A protein surface built largely from leucine, valine, alanine and methionine poses an awkward problem for a binder. Its nonpolar side chains offer few directional handles, and any backbone groups buried along with them need hydrogen-bond partners to replace water. The site considered here was of this kind, on an OmpR/PhoB-type domain-containing protein from Comamonadaceae, and the binder was a 120-residue nanobody. All structures and binding effects described here were computed, and none was measured in a laboratory.

Target sequence: MFEQNSPHIAVLDPSPRTRWHASRAVKMLGYTPVVFAHVDELISQVAPGGNFEAMLLSIPSAPDDVQKLVGQVRETLRYHTPLIMSARKRQIRGLSLLHAGPDDAVLPEPSTFEEMYFMLEFFLRQRNRPVVPRSLDWQEFSLLSPFDMVDVAGTEIRLTPIEFDLAAEFFRHMNRPLDREHLEMIGWQSGVAAGSRTLDANVSKLRRKLGLYVDQPHGLSLHAVWGMGYQLSQLGKREAPGTWTFPADFRVASAAPSQLST

Starting nanobody: EVQLAESGGGLVEPGGSLRLSCAASGRSISDYIMGWGRQAPGKQRELVATITSDGTTIYVDSVKGRFTISRDNAKNTVYLQMNSLKPEDTAVYYCNALGRSSEGFYRYSWGQGTQVTVSS

Backbone model:
């Protein structure tokens, strides 16, 4: 039985788009995102002294709100919880007057998803926290976080973020069926409408882009499992898949070289 | 990464003066926002003064007019001149640097601190 609990990283961001990107970066690095749109949600949902590895905090443009917001976050979280504050360059001087904890940082806006991922990854590594390796390898396939790209025997194939997240989950669970609810939570944080075919469309596109059919030379098939969902299957006999470099239990790799693809 | 070493703390009578120094090493501070924070016994650390790379200074109200932050980028050093000291200024004083890393985000760096005690 896999452990279902990963260390938590909080995300407070009123913008749905940037909140989604932050949550995705947290998940890609092997942590459980806990998301809030507003500080009132944080206060109401988190008991005082709430335990997070860090918080990604979006700083509002209005200067009068910044000190109040940071103060409310500090009163709610454990004192030592690092704050990674996303802010525009002009706001950084004001942030230097806040009661900054020893491990706080500022992520300048605007940033791309890749920039946020790399900065969060660097932050975690500097604190000696484990992170999931950027490359998930299976024989000739290399899934390349955060680039949403799969290298298949030297050919790079661009995926959408949803296609990439689904692909990574399928490769982590080679030969195991994954149910629809699980796959929907992987691709869409809030799930999909009942009766939606959005999952099926994304699985069909992923199958086509990576050539995951029974009659293709890679020996992999991404197929429906009646009454459940989908499965990525290895066809025929292969060398022992126990040499797979990505941990099957999805535990965040320690500093061990084999787990970090070093 | 910048490393910070504070010096110049000590015991001083109320109304007295003290000058703290912060020697930086490992990187030039010329592009950093530098500052001083303090932590009194049983209290959380608070920033008290900052100085930007272009020399703009900001102080919290409790020290305005009494404390002066300055920098000497050629010596890679930041100073805090503290005048008219009060017993409530008693704290460990920490040098602080906020600067852009090679990875493109801003990091706080803190020194080890120097004790300032204001006692009659």
């Amino acid at each position: 039985m896999f452990e279902q609990n990963s260390p938590h990283i909080a995300v407070l961001d009123p913008s749905p788009r940037t909140r989604w990107h932050a949550s995705r970066a947290v998940k890609m690095l092997g942590y459980t995102p806990v998301v809030f749109a507003h500080v009132d949600e944080l206060i109401s949902q988190v008991a005082p002294g709430g335990n997070f590895e860090a918080m990604l905090l979006s700083i509002p443009s209005a200067p009068d709100d910044v000190q109040k917001l940071v103060g409310q976050v500090r009163e709610t979280l454990r004192y030592h919880t690092p704050l990674i504050m996303s802010a525009r360059k002009r706001q950084i001087r004001g942030l230097s007057l806040l009661h900054a904890g020893p491990d706080d940082a500022v992520l300048p806006e605007p940033s791309t998803f890749e920039e946020m991922y790399f900065m969060l990854e660097f932050f975690l590594r500097q604190r000696n926290r484990p992170v999931v390796p950027r490359s998930l390898d299976w024989q000739e396939f290399s899934l390349l976080s955060p680039f949403d790209m799969v290298d298949v025997a030297g050919t790079e194939i661009r995926l959408t973020p949803i296609e990439f997240d689904l692909a990574a989950e399928f490769f982590r669970h080679m030969n195991r069926p994954l149910d629809r609810e699980h796959l929907e939570m992987i691709g869409w944080q809030s799930g999909v409408a009942a009766g939606s075919r959005t999952l099926d469309a994304n699985v069909s596109k992923l199958r086509r882009k990576l050539g995951l059919y029974v009659d293709q030379p890679h020996g992999l098939s991404l197929h429906a499992v009646w009454g459940m969902g989908y499965q990525l299957s290895q066809l025929g006999k292969r060398e022992a898949p126990g040499t797979w470099t990505f941990p099957a239990d999805f535990r965040v790799a320690s500093a061990a070289p084999s787990q970090l693809s070093t | 990464e910048v490393q910070l070493a504070e010096s110049g703390g000590g015991l001083v009578e109320p109304g007295g003066s003290l000058r703290l120094s912060c020697a930086a090493s490992g990187r030039s501070i010329s592009d950093y926002i530098m500052g001083w924070g303090r932590q009194a016994p049983g209290k959380q650390r608070e920033l008290v003064a900052t100085i930007t790379s272009d020399g703009t200074t900001i102080y919290v109200d409790s020290v305005k007019g009494r404390f002066t932050i300055s920098r000497d980028n050629a010596k890679n050093t930041v100073y805090l001149q503290m005048n008219s000291l009060k017993p409530e200024d008693t704290a460990v004083y920490y040098c602080n640097a906020l600067g852009r890393s090679s990875e493109g985000f801003y990091r706080y760096s803190w020194g080890q601190g120097t004790q300032v005690t204001v006692s009659s």

Residues are numbered sequentially along each chain, without an antibody numbering scheme. In the starting model, the binder's CDR3 lay along the target strand A105 to P108, using F105, Y106 and Y108. Binder I33, L47 and T50 met the target helix carrying R93, S96 and L97. Each mutant was made from the best design up to that point, called the working design, and compared with it.

Binding was evaluated for F105→L, which was predicted to help. In CDR3, the phenylalanine had rested against target A105, L107, M119 and F122. Leucine kept the first three and exchanged F122 for F123, suggesting that this nonpolar patch could accept a branched side chain as well as a ring. Binder S101 now reached target F122, and binder R45 met target H99, while binder Q44 left target Y79. The gain may therefore have come partly from a wider adjustment. This mutant became the working design.

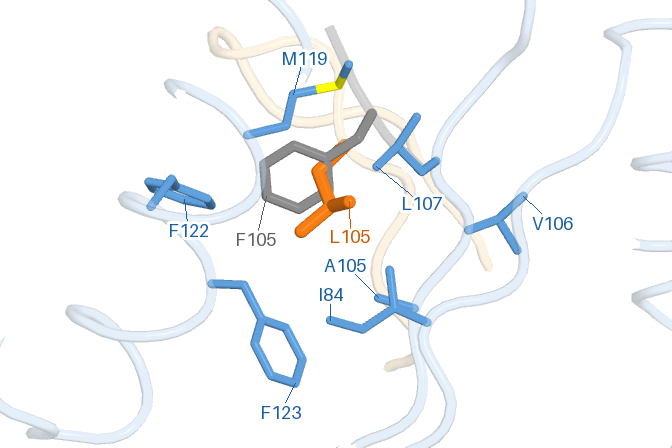
F105→L near target A105, L107, M119, F122 and F123, with the old side chain in gray, the new one in orange and target residues in blue. In every panel, a dashed line is a polar contact in that particular model; the discussion ignores those that don't recur across predictions.

Y106→W in CDR3 likely made a poorer binder than the working design. The tyrosine had lain against target I92, V106 and P108, and its backbone had hydrogen-bonded to that of V106. The mutant could not be placed reliably on the target, so crowding by the larger indole was only a possible explanation.

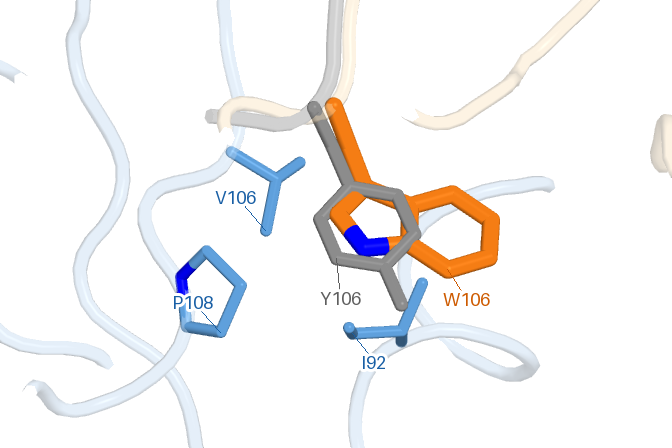
Y106→W with target I92, V106 and P108.

Judged against the working design, T56→E diminished predicted binding. Both threonine and glutamate at this CDR2 position only grazed target R93. An acid near an arginine can look attractive, but no salt bridge appeared, and the contacts left the loss unexplained.

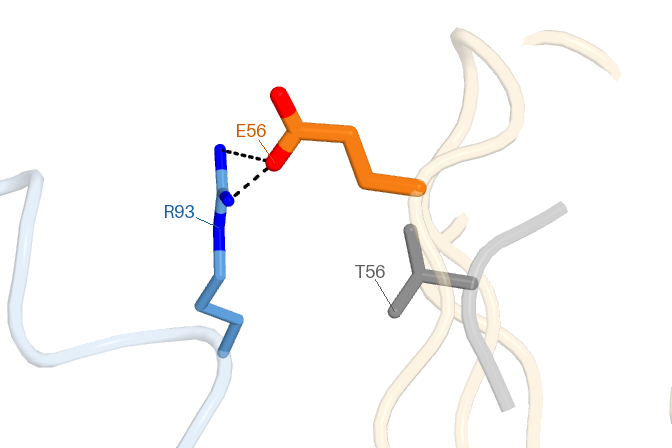
T56→E with target R93.

With I33→V, predicted affinity worsened. This CDR1 isoleucine made only glancing contact with target I92, R93 and S96 in the working design. Valine is a carbon shorter and adds no polar group, so it may have weakened a loose fit without offering anything in return. The model gave no dependable placement to check this against.

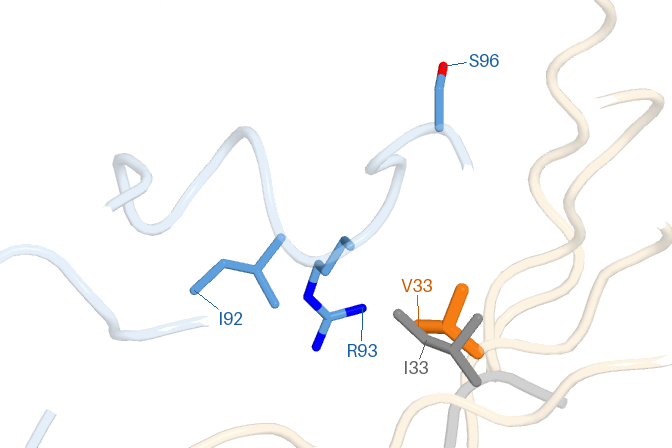
I33→V with target I92, R93 and S96.

The Y108→W mutant had lower computed affinity than the working design. In CDR3, both rings nestled against target M85, A100, D104, A105 and V106, but the tyrosine's hydrogen bond to the backbone of target L95 disappeared. Binder R107 gained contact with target A105. In this setting, the extra ring surface apparently did not repay the lost bond.

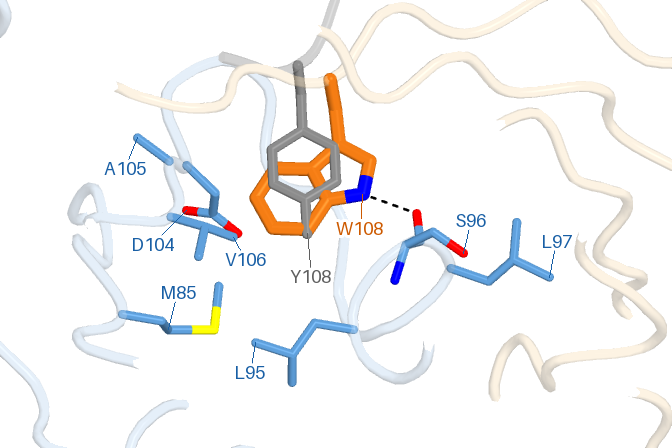
Y108→W with target M85, L95, D104, A105 and V106.

Against the working design, R107→F lost heavily on predicted affinity. The CDR3 arginine had only brushed target D104, A105, F122 and Q126, and the mutant's position on the target was uncertain. Losing a positive charge near D104 might have mattered, but such light contacts did not account for so large a drop.

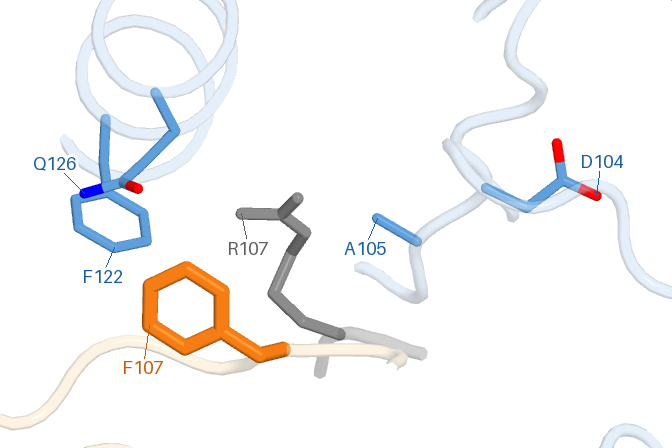
R107→F laid onto the earlier design's pose, with target D104, A105, F122 and Q126.

When G104→R was evaluated, it was predicted to hurt binding severely. The CDR3 glycine had sat just within reach of target P108 and M119, and no trustworthy complex emerged with arginine. Glycine fits tight spaces and permits backbone angles that other residues resist, either of which could have mattered here.

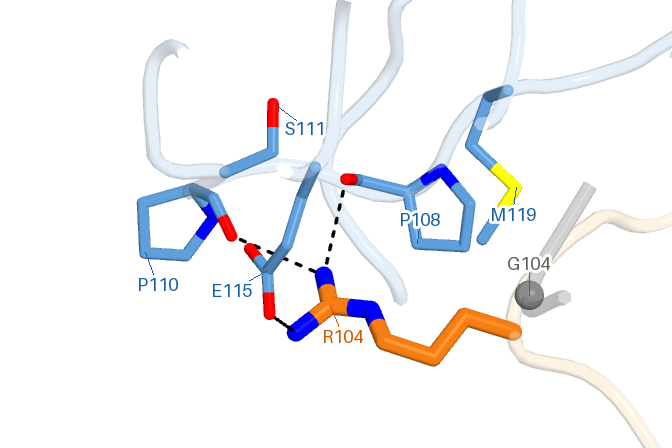
G104→R with target P108, E115 and M119.

D54→Q likely made a far poorer binder. The CDR2 aspartate had no persistent contact with the target, and the mutant found no convincing binding position. Aspartate often stabilizes turns, so the loop's own shape may have suffered, but the contacts offered no explanation.

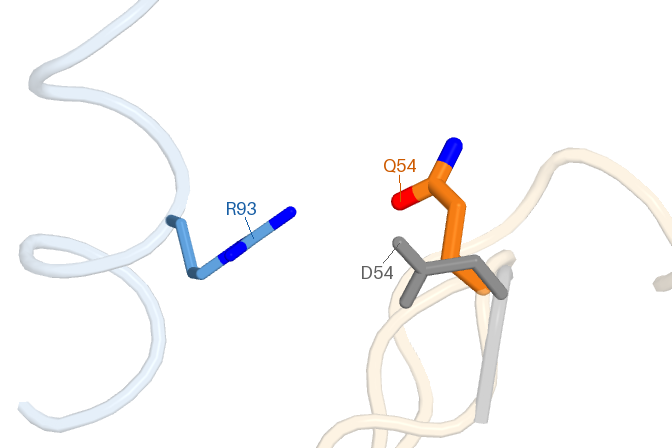
D54→Q laid onto the earlier design's pose, with target R93.

Compared with the working design, I58→L greatly diminished predicted binding. The CDR2 isoleucine had leaned on target L97, whereas the leucine mutant could not be positioned with confidence. These isomers branch at different carbons, so the result suggested that shape mattered here beyond hydrophobicity alone.

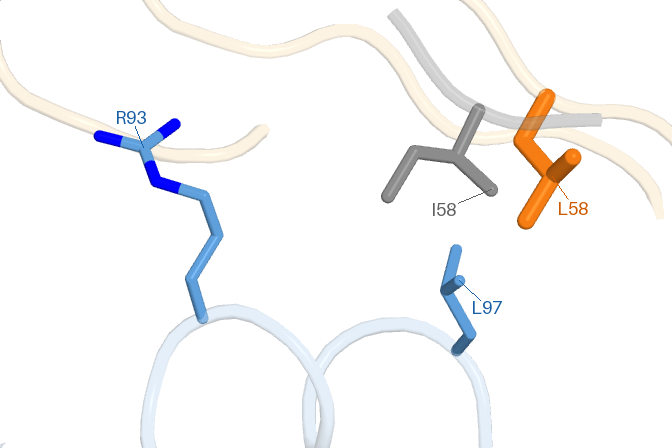
I58→L with target R93 and L97.

With I33→N + S53→Q + L105→F + Y108→W, predicted affinity improved. Where isoleucine had made glancing contacts, binder N33 hydrogen-bonded to the backbone of target I92, R93 and L95. A small amide suits exposed backbone because it can both donate and accept hydrogen bonds. In CDR2, Q53 reached target R93, which the shorter serine had not steadily touched. The restored F105 met target A105, M119 and F122, giving up L107 and F123. Binder W108 again lacked the tyrosine's hydrogen bond, but now lay against target L95 and L97 while leaving A105.

Elsewhere, binder Q44 regained target Y79 and binder L98 met target L95, while binder R45, T50 and T52 lost contacts. No single replacement could take the credit. Still, the combination included a tryptophan that had been unfavorable alone and reversed an earlier gain, suggesting that a residue's value depended on its neighbors. All four replacements were carried into the new working design.

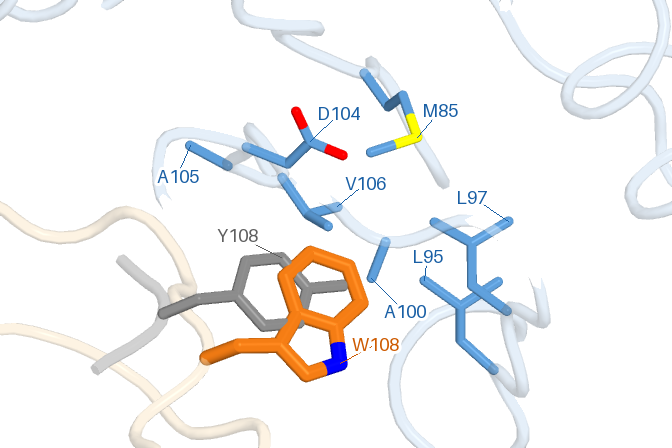
Y108→W within the combined mutant, with target M85, L95, L97, A100, D104 and V106.

The Q53→S + R100→F + F105→Y + Y106→L mutant had much lower computed affinity. It shortened the side chain touching target R93, added a hydroxyl at the nonpolar patch around target M119, and removed the ring lying on target I92 and P108. Binder R100, in CDR3, had made no lasting contact. With no reliable model of the complex, the loss could not be assigned to any one replacement.

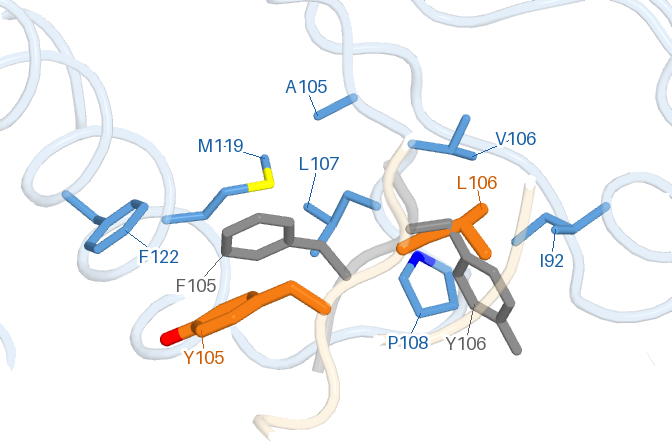
Y106→L and F105→Y laid onto the earlier design's pose, with target I92, A105, V106, P108, M119 and F122.

Against the working design, now carrying N33, Q53, F105 and W108, Y106→W lost on predicted affinity. This time the tryptophan could be placed, and it kept the tyrosine's contacts with target I92, V106 and P108, including the backbone hydrogen bond. The contacts did not explain the loss, but tyrosine had now been preferred in two backgrounds.

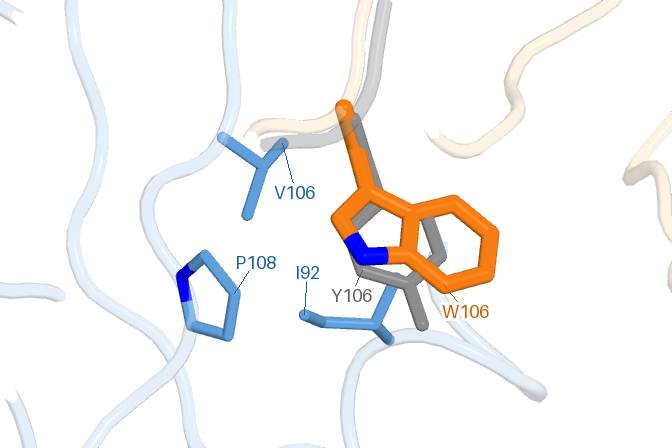
Y106→W with target I92, V106 and P108.

Evaluated together, N33→R + D54→Q + I58→T + G104→F were predicted to hurt binding badly. A long, charged side chain replaced the amide that had bonded to the target's backbone. Binder D54, I58 and G104 had only skimmed target R93, S96 and P108, respectively, but each position had already responded poorly to a single replacement. The mutant had no credible placement, and the four effects could not be separated.

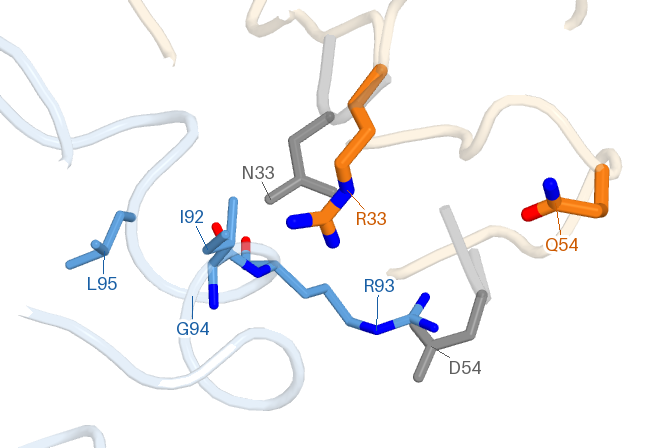
N33→R and D54→Q with target I92, R93, G94 and L95.

L98→F likely made a better binder than the working design. At the base of CDR3, leucine had touched target L95. Phenylalanine instead met target I92, S96 and V106, with a backbone hydrogen bond to R93, so its broader ring plausibly filled the space between helix and strand. Binder N33 exchanged its bond to target I92 for one to S96, binder L47 gained a backbone hydrogen bond to target H99, and binder T50 regained target L97. Binder L47 and W108 lost contact with target L98 and L97, respectively. The replacement was kept.

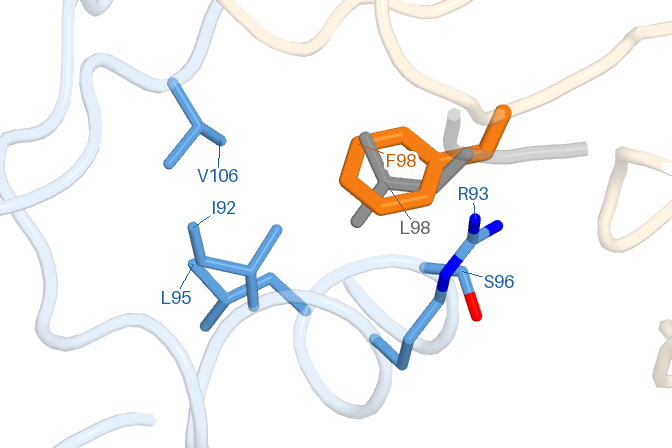
L98→F with target I92, R93, L95, S96 and V106.

This mutant was the best design overall, differing from the start by I33→N + S53→Q + L98→F + Y108→W. Its predicted binding was far better than that of the starting nanobody, although confidence in the modelled interface was only moderate.

Final nanobody: EVQLAESGGGLVEPGGSLRLSCAASGRSISDYNMGWGRQAPGKQRELVATITQDGTTIYVDSVKGRFTISRDNAKNTVYLQMNSLKPEDTAVYYCNAFGRSSEGFYRWSWGQGTQVTVSS

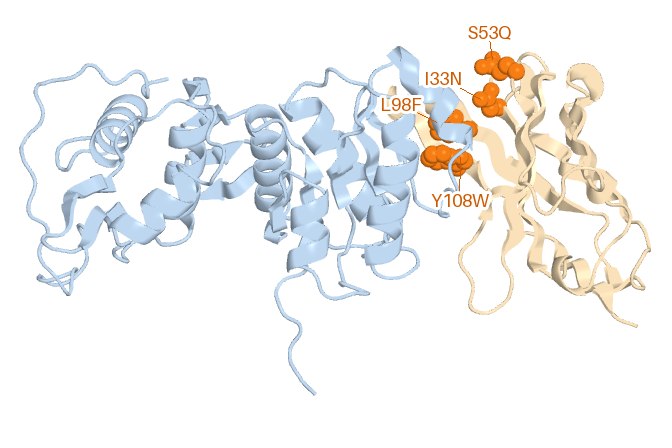
The whole final complex, with the target in pale blue, the binder in pale orange and side chains that differ from the start as orange spheres.

Taken together, the predictions favored aromatic CDR3 side chains on the target's nonpolar surface. These were binder F98 against target I92 and V106, and binder Y106 against target I92 and P108, with its backbone bonded to V106. Binder position 105 suited leucine or phenylalanine near target M119, depending on context, and W108 near target M85 was favored only alongside other replacements. The best model also placed amides at binder N33 and Q53, hydrogen-bonded to target S96 and R93, and kept binder L47, T50 and I58 on target L97.

The predictions argued against tryptophan at binder position 106, valine at 33 and glutamate at 56. They also disfavored the replacements tried at binder D54, I58, G104 and R107, so sparse contact with this target was a poor guide to which positions were free to change.